# A nanobody against the 50S ribosomal protein L7Ae-like protein of Candidatus Cloacimonadota

Target sequence: MDNEEKKSHIINLMQFARKAGKMVSGTDACLRDLRKNNLKLIIIAEDTSPKTVKRITDARNVLENFVPIIRWGTQKELSIALGLPVSGIFGIKDGQFAAKLLEYYSN

Starting nanobody, numbered sequentially along the chain: QVQLQESGGGLVQPGGSLRLSCAASGFTFSDTDMRWYRQAPGEEREFVAFISDDGSITNYADSVKGRFTISRDNGKNTLYLQMNSLKPEDTAVYFCVANLSDITLSWGQGTQVTVSS

Backbone model:
């Protein structure tokens, strides 16, 4: 799979997750859902500040259930594609969407 | 190559104690957050305890709080789990687990703990 095809698949899956009501965006919303065990995957845009990344990773690391984190895309690119206010943190609430996103990210 | 080798499991009576050890190699142990998980027959793997790389932060499953203590010796590349006041429901394979990746955890082979009723 070439990089443009991979990017298209990841963005399309994120768009589908948002339309299905299976996505949250923003640091505080993601932290809230993370602590409620509502997240199956966290996507952190690669240009997200180290301070914000640390808030998310510290909260994830102490949880009973391990939630994978991927570093992918940029804040502007993802926010525009999703039709959302600019954000660096996106949470996926559904296991099937999360598994497929991880598959494309790793391959 | 990452290796996690658990030891110290065995058969113990209810109310007894065991100390599990995990020898780690193939990565920088002192930079790595660590966990213990357990799996009873027919059950999914269950979180037991977490310890940060420098040992300053710990967290426990509610079912083990006050009875189990996670610790580490970064000079010996070893993770520990002190298990006191053991109950039959603590019977499981216990796994040493390393947070080496944001995507997946790295797992040891496991050591059997059996608490006879």
């Amino acid at each position: 799979m070439d990089n443009e095809e991979k990017k298209s698949h990841i963005i399309n899956l994120m768009q589908f997750a948002r339309k299905a009501g299976k996505m949250v965006s923003g640091t505080d919303a993601c932290l809230r859902d993370l602590r409620k065990n509502n997240l199956k995957l966290i996507i952190i845009a690669e240009d997200t500040s180290p301070k914000t990344v640390k808030r998310i990773t510290d909260a994830r690391n102490v949880l009973e259930n391990f939630v994978p984190i991927i570093r992918w895309g940029t804040q502007k690119e993802l926010s525009i594609a999703l039709g959302l206010p600019v954000s660096g943190i996106f949470g996926i609430k559904d296991g099937q969407f999360a598994a497929k996103l991880l598959e494309y990210y790793s391959n | 190559q990452v290796q996690l080798q658990e030891s110290g499991g065995g058969l113990v009576q209810p109310g007894g104690s065991l100390r599990l050890s995990c020898a780690a190699s193939g990565f920088t142990f002192s930079d790595t957050d660590m966990r213990w998980y357990r799996q009873a027959p027919g059950e999914e793997r269950e979180f037991v305890a977490f310890i940060s790389d420098d040992g300053s932060i710990t967290n426990y499953a509610d079912s083990v709080k006050g009875r189990f203590t996670i610790s580490r010796d970064n000079g010996k590349n070893t993770l520990y789990l002190q298990m006191n006041s053991l109950k039959p429901e603590d019977t499981a394979v216990y796994f040493c687990v390393a947070n080496l990746s944001d995507i997946t955890l790295s797992w040891g082979q496991g050591t059997q703990v059996t608490v006879s009723s």

All structures and binding outcomes described here were computed by a predictive model, and none was measured.

## 1. Mutant L105Y

L105, in the binder's CDR3, packed against F66 in a target loop. When L105Y was put into the binder, predicted affinity fell sharply. The mutant could not be placed on the target with confidence, so any clash from the larger ring remained conjecture.

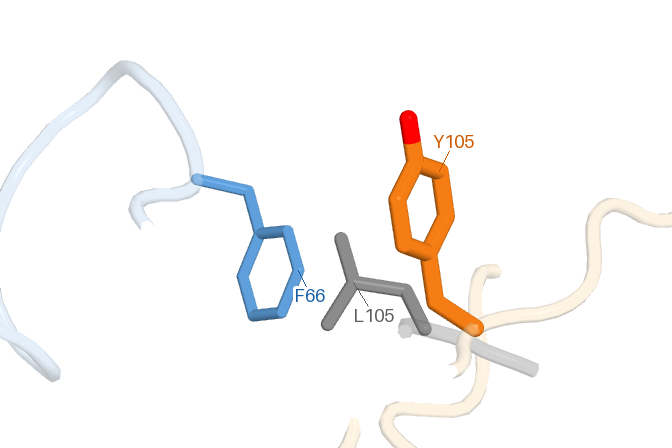
L105Y beside target F66, with the old side chain in gray, the new one in orange and target residues in blue. In every panel, a dashed line is a polar contact in that particular model; a bond that most other predictions lack is treated as absent in the text.

## 2. Mutant L105N

L105N exchanged the same leucine for a polar residue of similar size. It greatly impaired predicted binding. Again no reliable pose emerged, though an amide would plausibly be a poor partner for the ring of target F66.

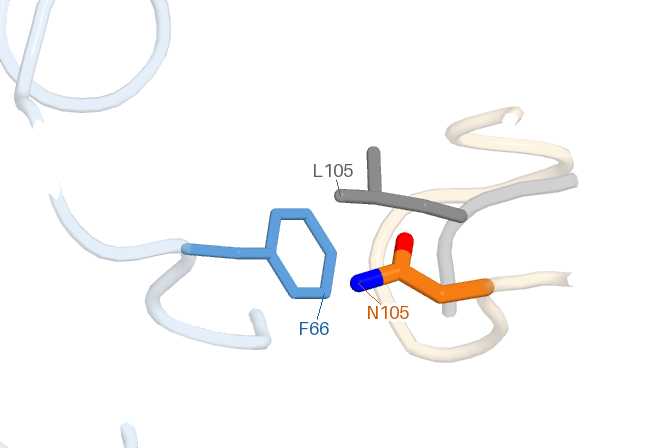
L105N beside target F66.

## 3. Mutant F50L

F50, in CDR2, lay against the target's helical residues N61 and V62. The F50L mutant's predicted grip was tighter, and it became the working design. L50 touched only V62, which binder I57 now reached too, while binder R35 lost its hydrogen bond to the N61 backbone. The smaller side chain may have let CDR2 settle around the valine.

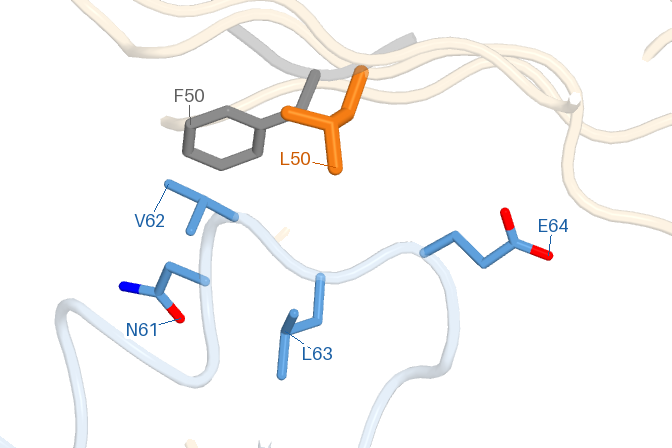
F50L with target N61, V62, L63 and E64.

## 4. Mutant I57W

I57, also in CDR2, had just come to rest on target V62. With I57W in the binder, predicted affinity fell. Tryptophan still met V62 but found no further partner, so its bulk apparently offered no advantage.

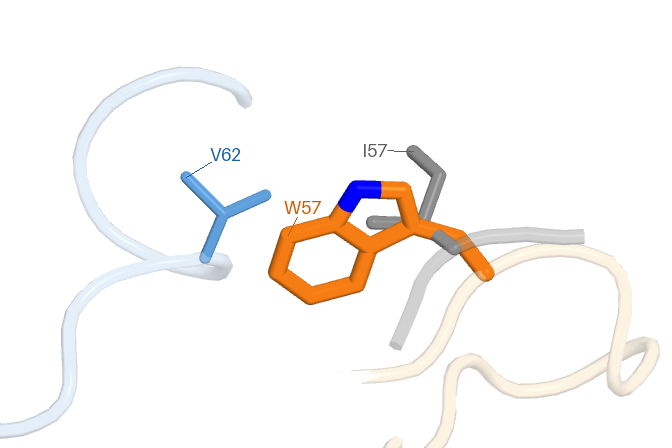
I57W beside target V62.

## 5. Mutant D102A

D102, in CDR3, formed a salt bridge with target R60 and packed on the strand residue I69, while its backbone hydrogen-bonded to R60 and the I69 backbone. D102A severely impaired predicted binding. Alanine kept the backbone bonds and the packing, which pointed to the missing carboxylate as the likely cause.

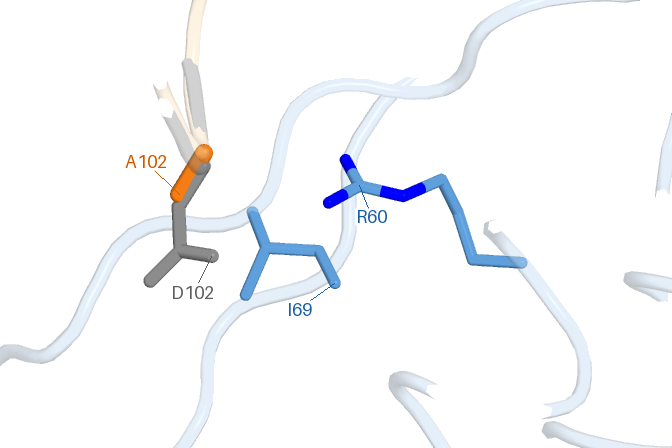
D102A with target R60 and I69.

## 6. Mutant D33N, S52N

D33 in CDR1 only grazed target N61, and S52 in CDR2 had no lasting target contact. With D33N and S52N together, the predicted grip was tighter, and both entered the working design. The contacts were essentially unchanged and did not explain the gain, nor could either replacement be credited alone.

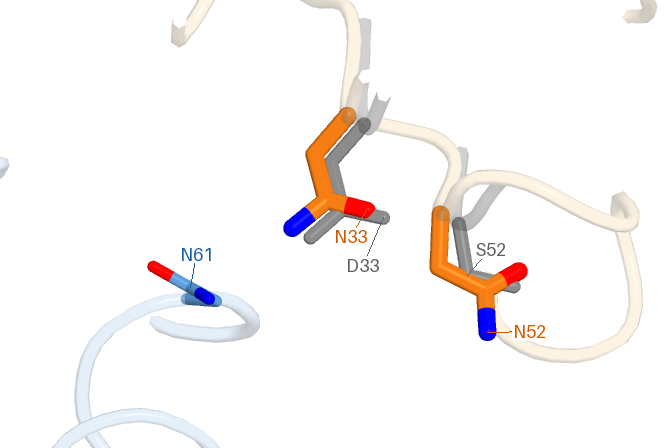
D33N and S52N, with target N61.

## 7. Mutant D102F

D102 still paired its charge with target R60. When D102F was introduced, predicted affinity fell. The salt bridge was gone, but the backbone bonds survived and the ring packed on target T57, I69 and R71. That wider contact may have partly offset the lost charge, as the fall was milder than with alanine.

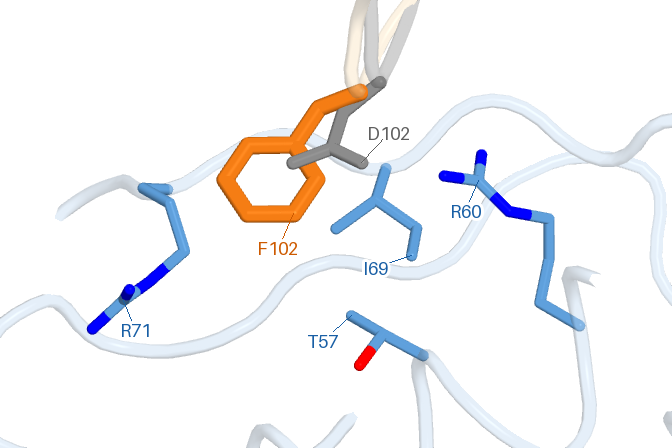
D102F with target T57, R60, I69 and R71.

## 8. Mutant S101G

S101, in CDR3, only brushed target F66. S101G impaired predicted binding. Glycine lay loosely near target R60 and F66, and the neighboring D102 lost its salt bridge. Serine may have helped to shape the loop, which glycine would leave more flexible.

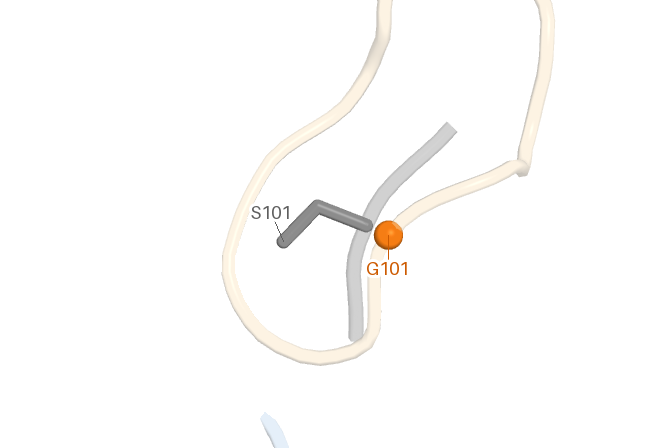
S101G, with no target residue close enough to be drawn.

## 9. Mutant N99I

N99, in CDR3, hydrogen-bonded to target N61. The N99I mutant's predicted grip was tighter, and it became the working design. I99 packed on both N61 and F66, binder N33 now packed on N61, and binder R35 regained its bond to the N61 backbone. These gains apparently outweighed the loss of the D102 salt bridge and of a hydrogen bond from binder N59 to the target V62 backbone.

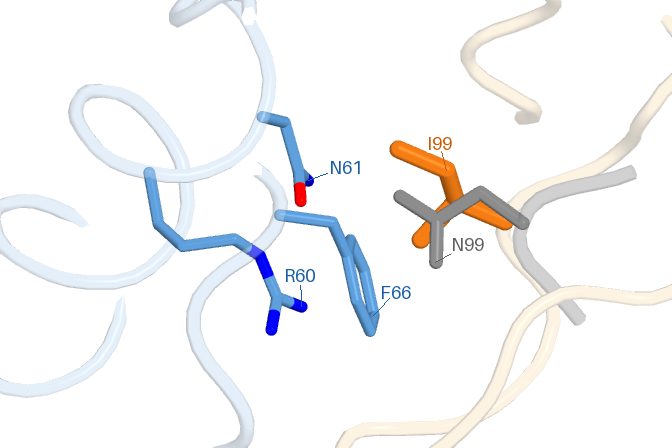
N99I with target R60, N61 and F66.

## 10. Mutant R35K

R35, in CDR1, hydrogen-bonded to the backbone of target N61, L63 and E64. When R35K was put in, predicted affinity dropped steeply. Lysine held L63 and E64 but missed N61, although binder Y37 gained a bond to the E64 backbone and the D102 salt bridge returned. Charge alone seemed insufficient, probably because arginine's broad guanidinium group can span more backbone carbonyls.

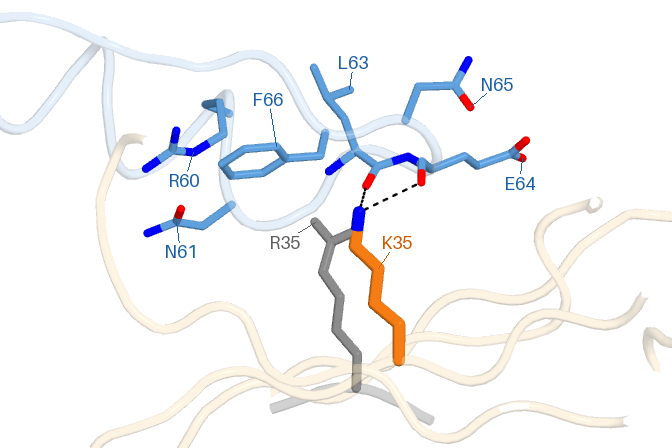
R35K with target R60, N61, L63, E64, N65 and F66.

## 11. Mutant R35F

R35F put an aromatic ring in place of the same hydrogen-bond donor. It greatly impaired predicted binding. F35 made only glancing contact with target N61 and L63, and binder L50 lost the packing it had by then acquired on L63. New backbone bonds from binder N33 and Y37 and a restored salt bridge did not compensate, presumably because the ring could not supply arginine's hydrogen bonds.

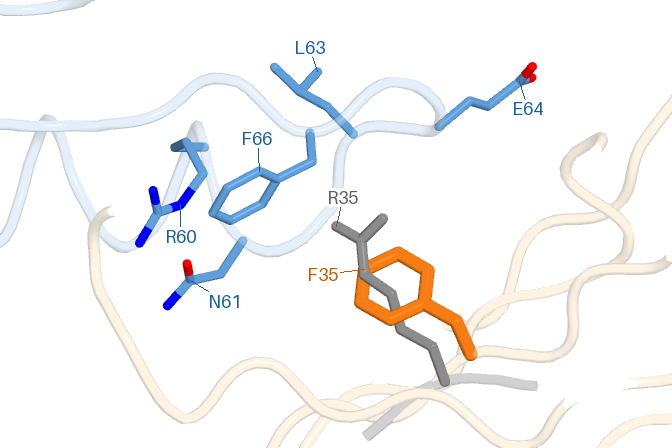
R35F with target R60, N61, L63, E64 and F66.

## 12. Mutant I99F

Binder I99 sat against target N61 and F66. The I99F mutant's predicted grip was much looser. The ring reached R60 as well and the D102 salt bridge returned, but binder N33 and L50 lost their packing on N61 and L63. Phenylalanine was probably bulky enough to displace neighboring contacts.

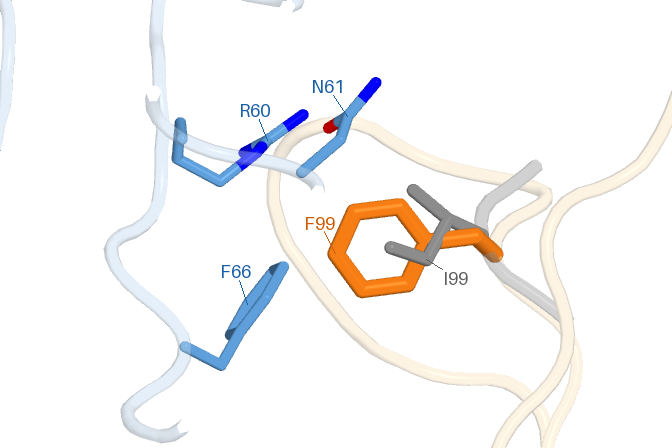
I99F with target R60, N61 and F66.

## 13. Mutant I99L

I99L offered target N61 and F66 an isomer of the same isoleucine. With it in the binder, predicted affinity held about level, and the working design kept I99. Leucine packed on the same residues, and the D102 salt bridge reappeared without evident benefit. Moderate size and aliphatic character seemed to matter more than branching.

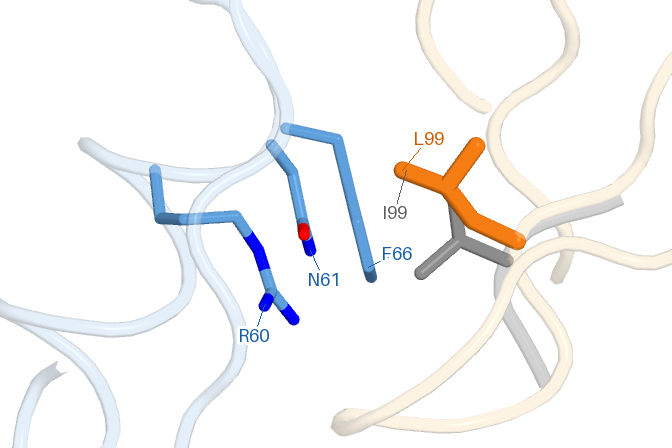
I99L with target R60, N61 and F66.

## 14. Mutant I103L

I103, in CDR3, packed on the target's strand residue I70 and helical residue Y105. I103L severely impaired predicted binding. No dependable pose was found, so contacts could not explain the loss. Isoleucine's beta branch may have suited the local shape or favored an extended backbone beside the strand.

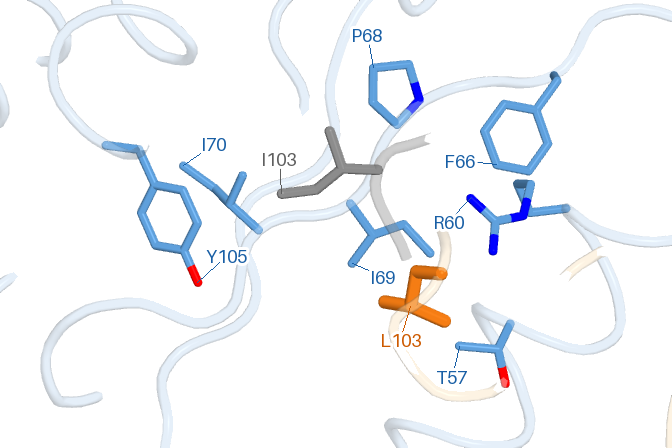
I103L laid onto the earlier design's pose, with target T57, R60, F66, P68, I69, I70 and Y105.

## 15. Mutant S101F

Binder S101 now lay at the fringe of target R60 and F66. The S101F mutant's predicted grip was far looser. The ring merely skimmed target I69. Binder N33 and R35 changed their contacts, R35 losing its bond to the N61 backbone, and binder N59 regained V62 while L50 left L63. Such scattered changes suggested that a disturbed loop had shifted the whole interface.

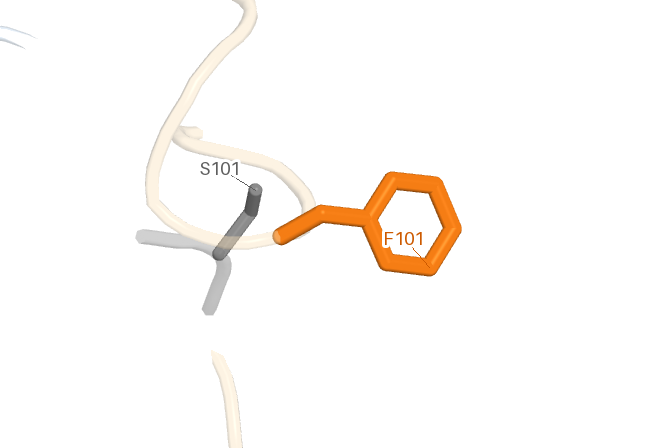
S101F, with no target residue close enough to be drawn.

## 16. Mutant L105A

Binder L105 still rested on target F66. When L105A shortened it, predicted affinity fell sharply. Alanine still touched F66, but binder N33, L50 and I57 all lost their packing, and polar contacts gained by Y37, N59 and D102 did not make up for it. Together with the tyrosine and asparagine mutants, this suggested a need for both leucine's size and its nonpolar surface.

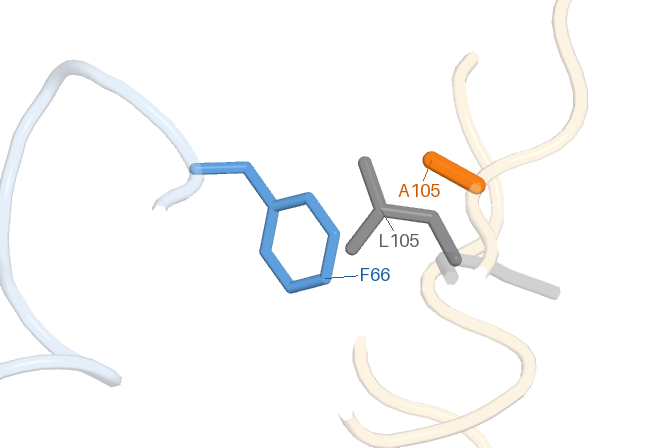
L105A beside target F66.

## 17. Mutant S101P

S101P placed a rigid residue where serine had lightly touched target R60 and F66. It greatly impaired predicted binding. Proline scarcely reached target I69, binder D102 lost its backbone bonds to R60 and I69, and binder L50 left L63. As with glycine and phenylalanine, the likely cause was a change in the loop's conformation.

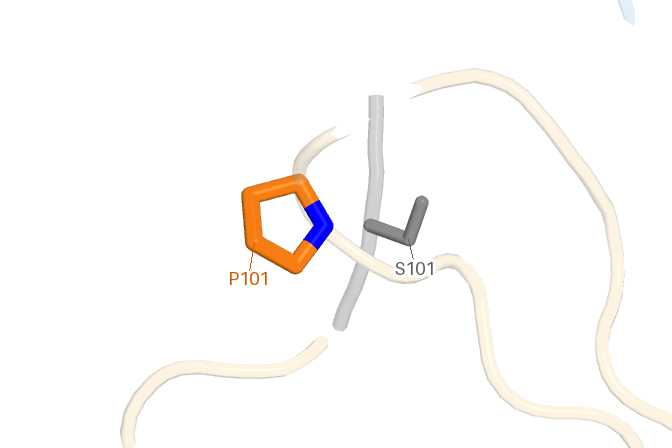
S101P, with no target residue close enough to be drawn.

## 18. Mutant D102I, T104G

Binder D102 held target R60 and I69 through its backbone and packed on I69, while binder T104 grazed F66. With D102I and T104G together, the predicted grip was looser. I102 kept the backbone bonds and packed on T57, I69 and R71, and G104 stayed marginal. Binder R35 gained packing on F66, and I103 on target L102. The added contacts did not explain the decline, and neither replacement could be blamed alone.

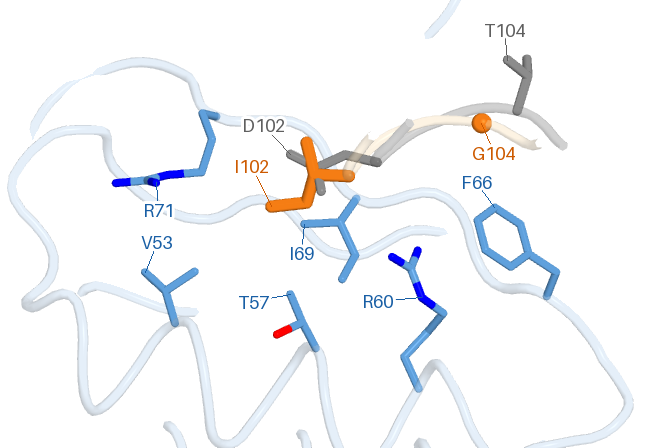
D102I and T104G with target V53, T57, R60, F66, I69 and R71.

## What the target wants from a binder

The best design was mutant 9, carrying F50L, D33N, S52N and N99I. It had a confidently modelled interface and was predicted to bind far better than the starting nanobody.

Final sequence: QVQLQESGGGLVQPGGSLRLSCAASGFTFSDTNMRWYRQAPGEEREFVALINDDGSITNYADSVKGRFTISRDNGKNTLYLQMNSLKPEDTAVYFCVAILSDITLSWGQGTQVTVSS

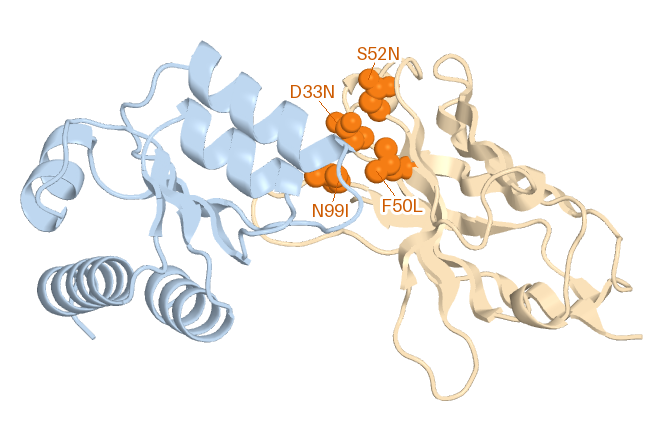
The final complex, with the target in pale blue, the binder in pale orange and side chains that differ from the start as orange spheres.

The predictions favored arginine at binder position 35, bonded to the backbone of target N61, L63 and E64. Around it they favored medium-sized aliphatic side chains: L50 on target V62 and L63, I57 on V62, isoleucine or leucine at 99 on N61 and F66, L105 on F66, and specifically isoleucine at 103 on target I70 and Y105. Binder F47 stayed against target E64, though it was never varied, and N33 and N52 were supported only as a pair.

In CDR3, the predictions also favored serine at 101 and aspartate at 102, whose backbone bonded to target R60 and I69. Aspartate was preferred even though its salt bridge was absent from the final design, and restoring that bridge never rescued a mutant.

The changes to avoid were aromatic rings at 35, 50, 57, 99, 101, 102 and 105, a shortened or polar residue at 105, and glycine or proline at 101. Even the conservative replacements R35K and I103L carried a large predicted cost.